Designing an antibody Fv against Gp20

Target, Gp20 from unclassified Caudoviricetes: MSKVLDYESKRISKGLKLRMERQELKEDIDRLELVYSTMISLHNVCDPHISPIMDDLLTQTRSLRRRLSDVLVKIRKLEEE

Starting Fv, numbered sequentially along each chain: VH: QVQLVQSGAEVKKPGESVKVSCKASGYTFTGYLIHWVRQAPGQGLEWMGWIFALIGNPQYNEKFKGRVTITADKSTSTAYMELSSLRSEDTAVYYCARERWYGLYWGQGTTVTVSS VL: DIQMTQSPSSLSASVGDRVTITCKASQNIKGWLAWYQQKPGKAPKLLISSANILASGVPSRFSGSGSGTDFTLTISSLQPEDFATYFCQQFASKPVTFGQGTKVEIK

Here is the predicted structure of the unmutated complex.
Amino acid sequence: MSKVLDYESKRISKGLKLRMERQELKEDIDRLELVYSTMISLHNVCDPHISPIMDDLLTQTRSLRRRLSDVLVKIRKLEEE
Amino acid sequence: QVQLVQSGAEVKKPGESVKVSCKASGYTFTGYLIHWVRQAPGQGLEWMGWIFALIGNPQYNEKFKGRVTITADKSTSTAYMELSSLRSEDTAVYYCARERWYGLYWGQGTTVTVSS
Amino acid sequence: DIQMTQSPSSLSASVGDRVTITCKASQNIKGWLAWYQQKPGKAPKLLISSANILASGVPSRFSGSGSGTDFTLTISSLQPEDFATYFCQQFASKPVTFGQGTKVEIK
Repeated sequence: MSKVLDYESKRISKGLKLRMERQELKEDIDRLELVYSTMISLHNVCDPHISPIMDDLLTQTRSLRRRLSDVLVKIRKLEEE
Repeated sequence: QVQLVQSGAEVKKPGESVKVSCKASGYTFTGYLIHWVRQAPGQGLEWMGWIFALIGNPQYNEKFKGRVTITADKSTSTAYMELSSLRSEDTAVYYCARERWYGLYWGQGTTVTVSS
Repeated sequence: DIQMTQSPSSLSASVGDRVTITCKASQNIKGWLAWYQQKPGKAPKLLISSANILASGVPSRFSGSGSGTDFTLTISSLQPEDFATYFCQQFASKPVTFGQGTKVEIK
């Protein structure tokens, strides 16, 4: 009885943590997109003083998109159980 | 669900103006650039300009020699493109597109026909 | 202005074929290039951003490569739904410019 309730409590807690991480990643990606949009509205992407910053933004965005994809897979698997 | 819904087809005479609307939904309107691109029948794509609604600083293709005005209404999440002094060669499909993930996501297009 | 030149202007291929389309920029644009698919009467659809990033929902048979001035879009195994016109687009410098397009026809 208590082991069954403990299992369900941990499963529910894991689901909440994953959904919180999903939301945090979406918000972080939106903030990076805002920075990107601001930068290109003011500058050319290939300007030598701006280009390294734009490259870093792309790298960070790719990393967060991969993490978001992974979190979405984990959520889908948990919902199937 | 992200959507860009454009206003309906327009038929105009030379010398008139047209104003096309682009209603955005499903995302934070002020966080992304909106581009305007046109395509004449059987032709390629031609960039007209963009606006970043947060700053309200439109940028234009100089080819249009000040005939194009791009605006955004933050309260309705709607971008507008107005093309004045229309000519027959302005007959085209006009697209709005949101820039995200370093690429464009397009509205359905608005056909503008300019004929005498 | 940066000119974008595509090759070929058109091609015919069979289902299952590997198709490559090239795009050449008149100036160094690093990786700031996107690829689009357009079917008749429809808006363009994003396939590849930043030269090599597959857009969400796009089949994995599509891929992009290149940097600098020379870029390639590849369809590893052509499907019936892939007949369309393909455009490249640079956004490294204003004005934003597009390639003239490549029409892909299924034999």

All structures and outcomes here were computed by a structure prediction model, and none has been tested experimentally.

1. Heavy-chain L to W at position 33, with light-chain W to F at position 32, was predicted to weaken binding. Heavy-chain L33, in CDR-H1, had packed against target S37 and I40, and light-chain W32, in CDR-L1, against target V45 and M54. The candidate could not be placed with confidence. Crowding by the new tryptophan or lost surface at the smaller ring were both plausible causes, and the starting design remained the current lead.

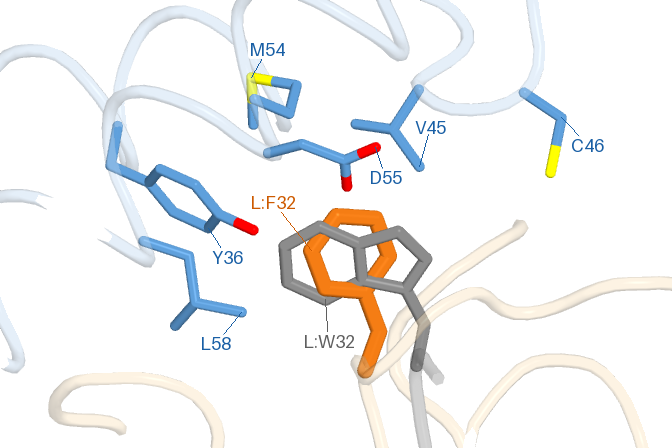
Light-chain W32F near target Y36, V45, M54 and L58, with the old side chain gray, the new one orange and target residues blue. Here and below, any dashes link polar atoms that lie close in one sampled model; some don't hold up in repeat predictions, and the text doesn't count them.

2. According to the model, light-chain L to I at position 33 and S to L at position 93 likely enhanced binding. Position 33 made no lasting target contact with either side chain. In CDR-L3, S93 had only grazed target N44, whereas leucine packed against target C46, plausibly a useful hydrophobic contact with that loop. Heavy-chain W101 also gained a hydrogen bond to target D30, though those to target S37 and S51 were lost. Both mutations went into the new lead.

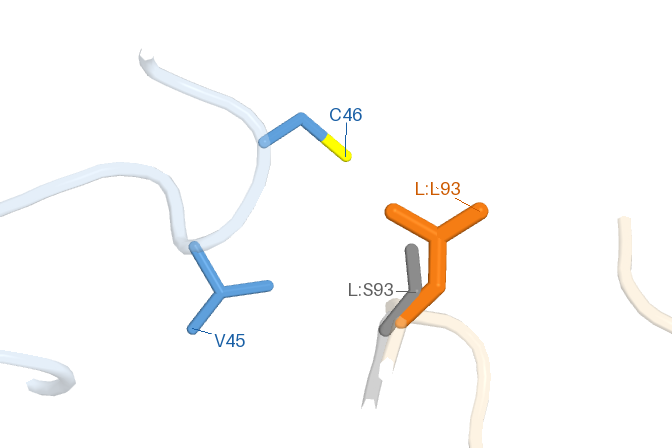
Light-chain S93L beside target V45 and C46, with the old binder overlaid on the new pose.

3. Against the current lead, the candidate with heavy-chain W to R at position 101 and light-chain W to F at position 32 was predicted to be much the weaker binder. Heavy-chain W101, in CDR-H3, had rested on target I29, R65 and L68 and hydrogen-bonded to D30, E33 and R65. Light-chain W32 had covered target Y36, M54 and L58. No reliable pose emerged, perhaps because two broad packing surfaces were disturbed at once.

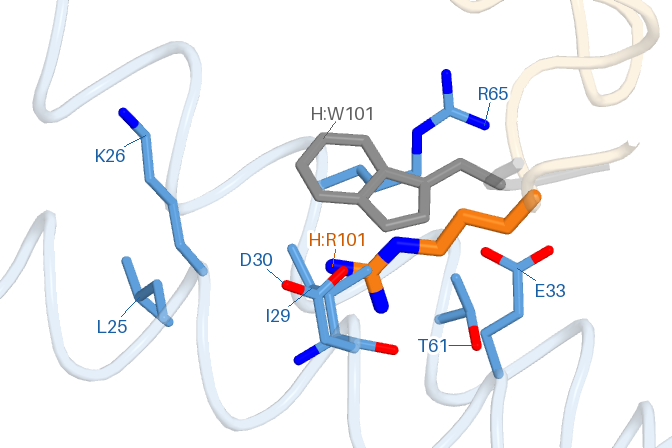
Heavy-chain W101R overlaid on the earlier pose, near target I29, D30, E33 and R65.

4. Light-chain I to R at position 53, with K to R at position 94, was predicted to weaken binding sharply. I53, in CDR-L2, had packed against target R65, while K94, in CDR-L3, had only brushed target V45. The model found no convincing arrangement. An arginine facing target R65 might have been repelled, although the two mutations could not be judged separately.

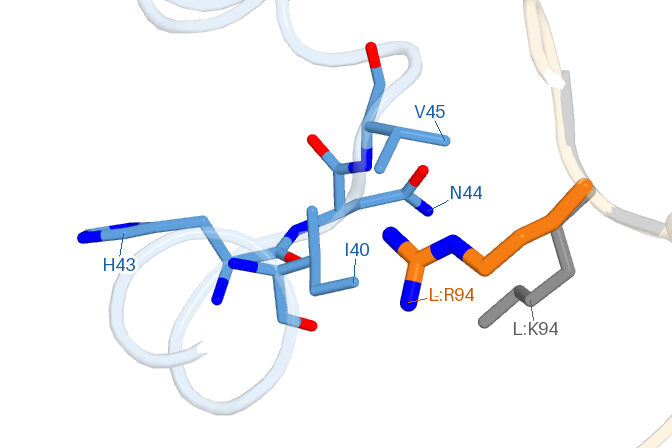
Light-chain K94R overlaid on the earlier pose, near target I40, H43, N44 and V45.

5. By the model's account, light-chain G to V at position 31 and K to I at position 94 likely diminished binding. In CDR-L1, valine packed against target R62, which glycine had scarcely reached, but isoleucine lost the lysine's light touch on target V45. Heavy-chain W101 also lost its hydrogen bond to target D30, and light-chain W32 left target Y36. The added packing apparently did not repay these losses, and the lead stood.

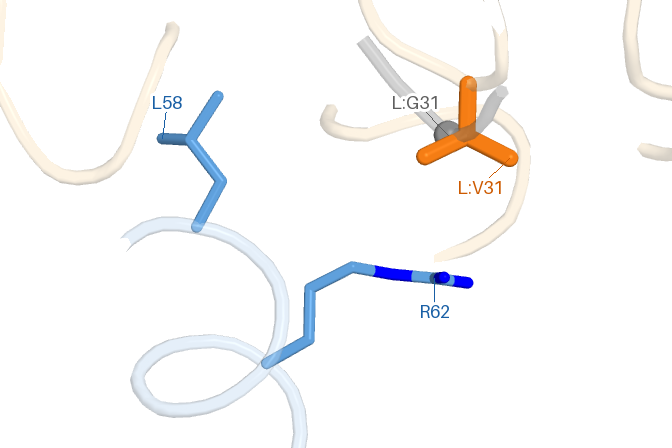
Light-chain G31V beside target L58 and R62.

6. Relative to the current lead, heavy-chain Y to R at position 32 with W to K at position 101 gave a far weaker predicted binder. Y32, in CDR-H1, had hydrogen-bonded to target D30 and packed against E33. Those acids might have seemed good partners for basic side chains, but the candidate had no dependable pose. Flexible cations probably could not replace the aromatic packing, and the lysine may also have been uncomfortably close to target R65.

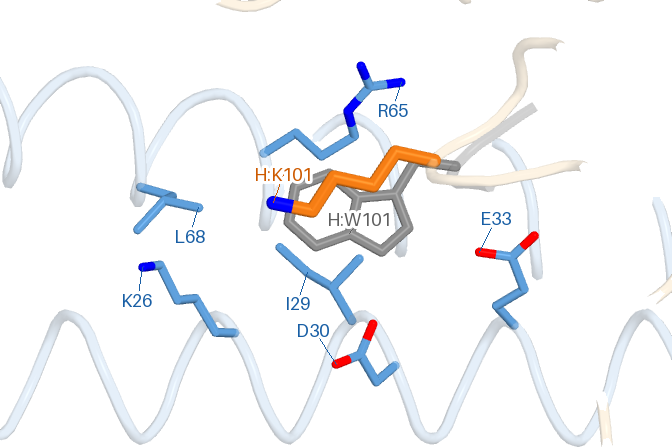
Heavy-chain W101K overlaid on the earlier pose, near target I29, D30, E33, R65 and L68.

7. Light-chain W to F at position 32, with I to N at position 53, was expected to weaken binding severely. The first mutation shrank the ring lying on target Y36, M54 and L58, and the second made the contact with target R65 polar. The pose was unresolved, as in the earlier candidates carrying light-chain F32. That pattern suggested a need for the full indole, though the phenylalanine had always come with another mutation.

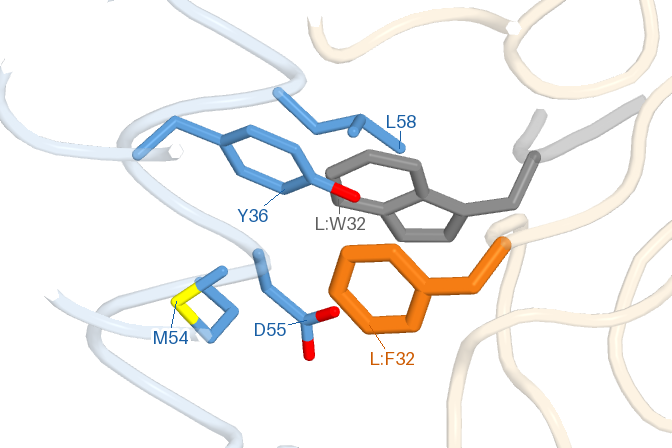
Light-chain W32F near target Y36, M54, D55 and L58.

8. The model indicated that heavy-chain L to Y at position 33 and light-chain L to R at position 93 likely diminished binding greatly. The heavy-chain leucine had fitted against target S37 and I40, and the light-chain leucine against target C46. The candidate could not be positioned reliably. Tyrosine, like tryptophan before it, may have been too bulky for the helix face, while arginine brought charge to a nonpolar contact.

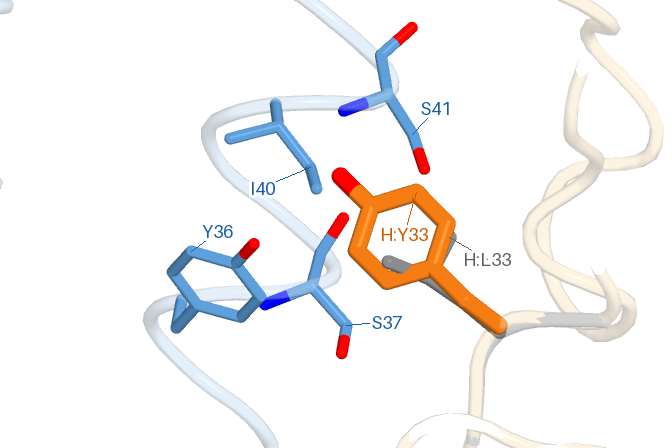
Heavy-chain L33Y overlaid on the earlier pose, near target Y36, S37, I40 and S41.

9. Compared with the current lead, the candidate with heavy-chain G to I at position 31 and W to F at position 101 was predicted to be the stronger binder. In CDR-H1, glycine had hardly touched target L34, whereas isoleucine packed against D30 and L34 and hydrogen-bonded through its backbone to S37. The pose shifted, and phenylalanine exchanged the tryptophan's contacts for packing on target L58, T61 and R62. Heavy-chain Y102 and light-chain K30 gained hydrogen bonds to the target M54 backbone and S51, respectively, although heavy-chain R100 came near the like-charged target R65. Better nonpolar packing at both sites may have explained the gain, and both mutations were carried forward.

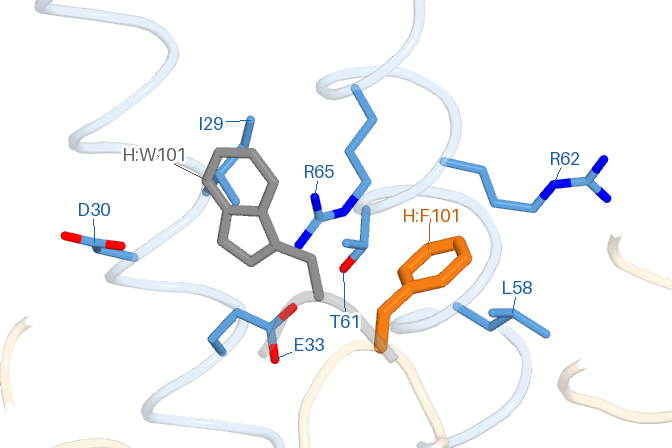
Heavy-chain W101F among target I29, D30, E33, L58, T61, R62 and R65.

10. Heavy-chain E to Y at position 99 and F to M at position 101, both in CDR-H3, were predicted to weaken binding. Tyrosine preserved the glutamate's hydrogen bond and packing with target Y36. Methionine, however, left target L58, T61 and R62 for I29 and R65, with a backbone hydrogen bond to E33. Leaving the ring's site was the more visible change and a plausible cost, though it was not isolated. The lead was kept.

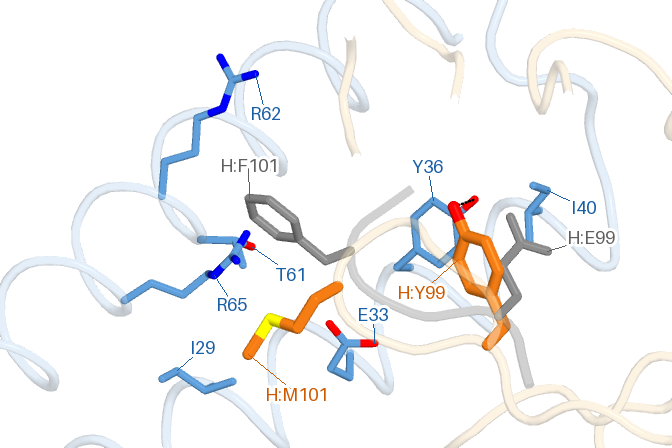
Heavy-chain F101M and E99Y near target I29, E33, Y36, T61 and R65.

11. Going by the model, heavy-chain L to Y at position 54 and F to V at position 101 likely reduced binding a great deal. L54, in CDR-H2, had made only glancing contact with target L34. No credible pose was obtained. A short, branched valine probably could not span target L58, T61 and R62 as the ring had, but the tyrosine might also have contributed.

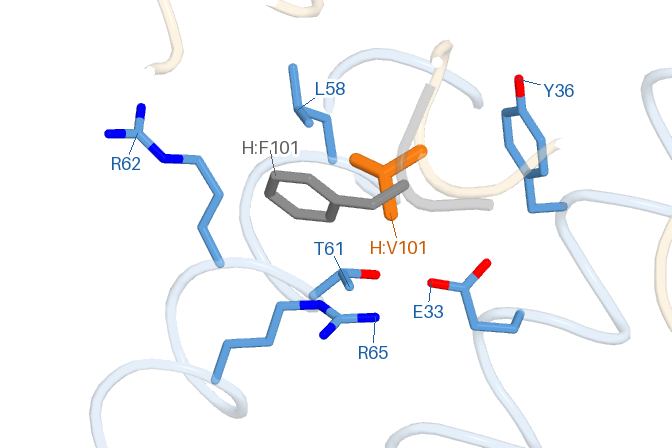
Heavy-chain F101V overlaid on the earlier pose, near target Y36, L58, T61 and R62.

12. Versus the current lead, light-chain F to M at position 91 with L to H at position 93 gave a much weaker computed binder. In CDR-L3, F91 had just reached target Y36 and V45, and L93 had packed against target N44 and C46. The placement was uncertain. Histidine, like arginine, may have suited that loop less well than leucine, or losing F91 may have unsettled CDR-L3 itself.

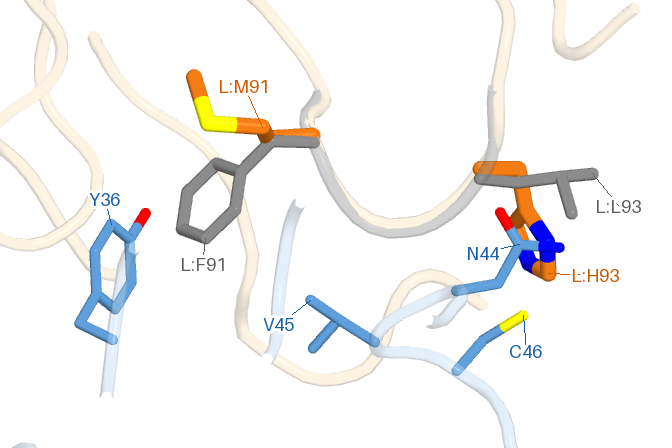
Light-chain L93H and F91M overlaid on the earlier pose, near target Y36, N44, V45 and C46.

13. Heavy-chain F to S at position 52, with F to A at position 101, was predicted to weaken binding. F52, in CDR-H2, had covered target S37, T38 and S41, whereas serine only skimmed S41. Alanine gave up the packing on target L58, T61 and R62, leaving just a backbone hydrogen bond to E33. Removing both rings presumably buried less surface, though the contacts did not explain why this candidate held a pose when the one with valine at 101 had not.

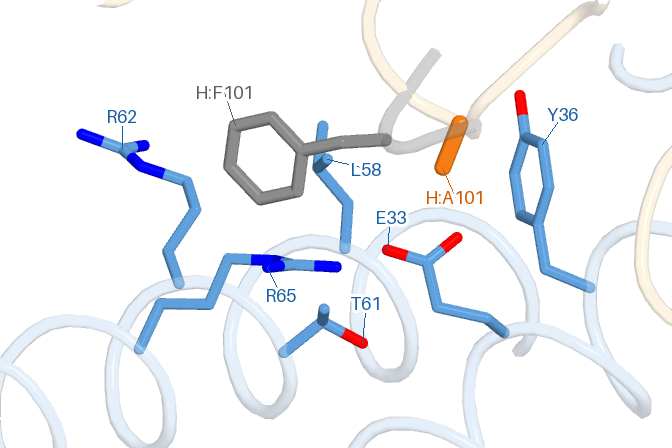
Heavy-chain F101A near target E33, Y36, L58, T61 and R62.

14. In the model's view, heavy-chain L to S at position 33 and L to Y at position 54 likely diminished binding. Tyrosine packed against target L34 more fully than leucine had, but serine reduced the packing on target I40 to a marginal touch. Light-chain A92 also lost its backbone hydrogen bond to target V45. Serine was probably too small and polar for its site, and the lead was unchanged.

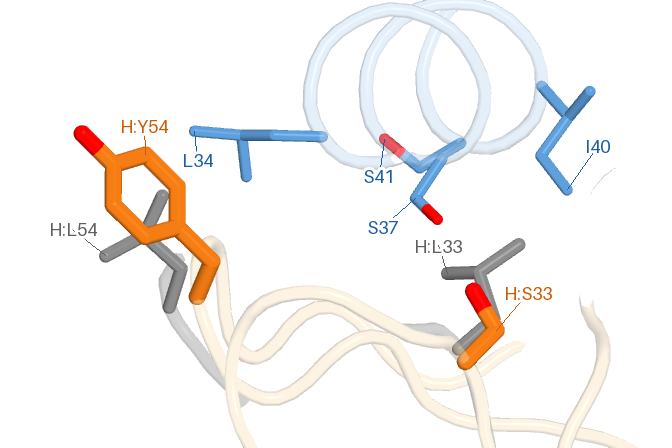
Heavy-chain L33S and L54Y near target L34, S37, I40 and S41.

15. Set against the current lead, the candidate with heavy-chain L to Q at position 54 and light-chain V to G at position 96 was the stronger predicted binder. Glutamine packed against target L34, while position 96, in CDR-L3, had no persistent target contact before or after. Heavy-chain F52 gained packing on target L34, and heavy-chain I31 and R100 on target E33, although packing on I40 by heavy-chain W50 and hydrogen bonds to the target S41 and M54 backbones were lost. Tyrosine had also reached L34 in a weaker candidate, so that contact alone did not explain the result, and the glycine may have helped indirectly. Both mutations entered the lead.

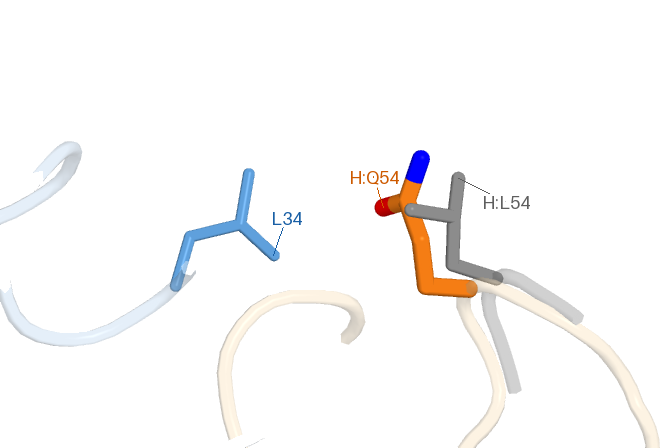
Heavy-chain L54Q beside target L34.

16. Heavy-chain I to R at position 31, with L to V at position 33, was predicted to weaken binding. Arginine formed a salt bridge with target D30 and kept the isoleucine's contacts apart from E33, while valine still packed against target S37 and I40. However, heavy-chain F52 and Q54 both came off target L34. The salt bridge and small gains elsewhere apparently did not offset that loosening, and neither mutation was kept.

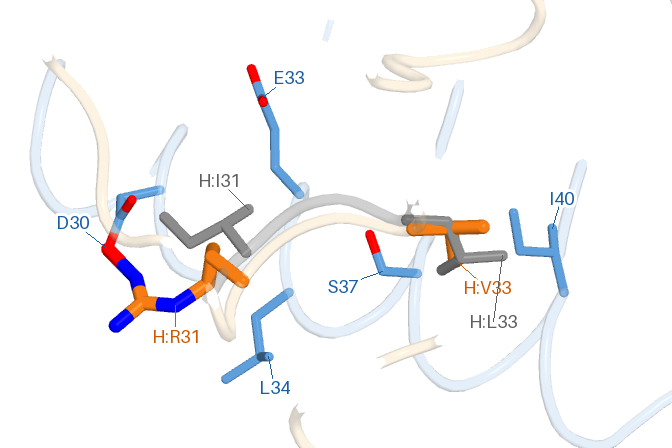
Heavy-chain I31R and L33V near target D30, E33, L34, S37 and I40.

The best design was candidate 15, carrying heavy-chain G31I, L54Q and W101F and light-chain L33I, S93L and V96G. It was predicted to bind far better than the starting Fv, with moderate confidence in the modelled interface.

Its sequence: VH: QVQLVQSGAEVKKPGESVKVSCKASGYTFTIYLIHWVRQAPGQGLEWMGWIFAQIGNPQYNEKFKGRVTITADKSTSTAYMELSSLRSEDTAVYYCARERFYGLYWGQGTTVTVSS VL: DIQMTQSPSSLSASVGDRVTITCKASQNIKGWIAWYQQKPGKAPKLLISSANILASGVPSRFSGSGSGTDFTLTISSLQPEDFATYFCQQFALKPGTFGQGTKVEIK

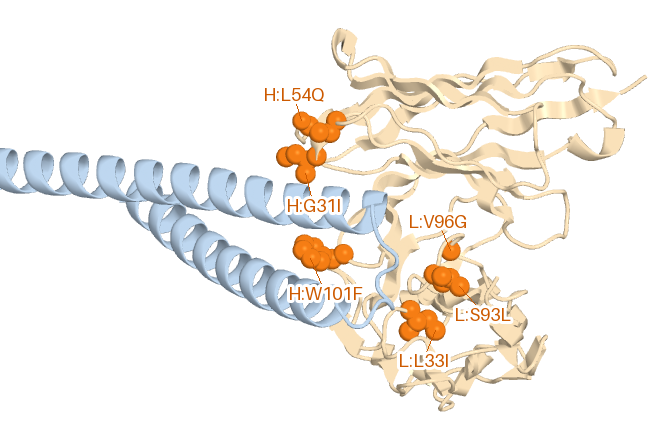
The final complex, with the target pale blue, the binder pale orange and side chains that differ from the start as orange spheres.

The predictions favored close, largely nonpolar packing on the Gp20 helices, although mutations always came in pairs and individual preferences remained inferences. Along target D30 to S41, they favored isoleucine at heavy-chain 31, a medium-sized leucine at 33, aromatic rings at 32 and 52, and glutamine at 54. Target Y36 was held by heavy-chain E99 and Y102, and target E33 formed a salt bridge with heavy-chain R100. Heavy-chain 101 did best as phenylalanine, bridging target E33 and Y36 to L57, L58 and T61.

At the target H43 to C46 loop, the model favored tryptophan at light-chain 32 and leucine at 93, with hydrogen bonds from the light-chain A92 backbone and K94. Light-chain K30 paired with target D55, and light-chain I53 packed against target L58 and R62.

The changes to avoid, on these predictions, were larger or smaller side chains at heavy-chain 33, nonaromatic ones at heavy-chain 101, a smaller ring at light-chain 32, and polar or basic replacements at light-chain 53 and 93. Despite the acidic D30 and E33 on the target, no candidate that traded a packing residue for arginine or lysine was predicted to bind better.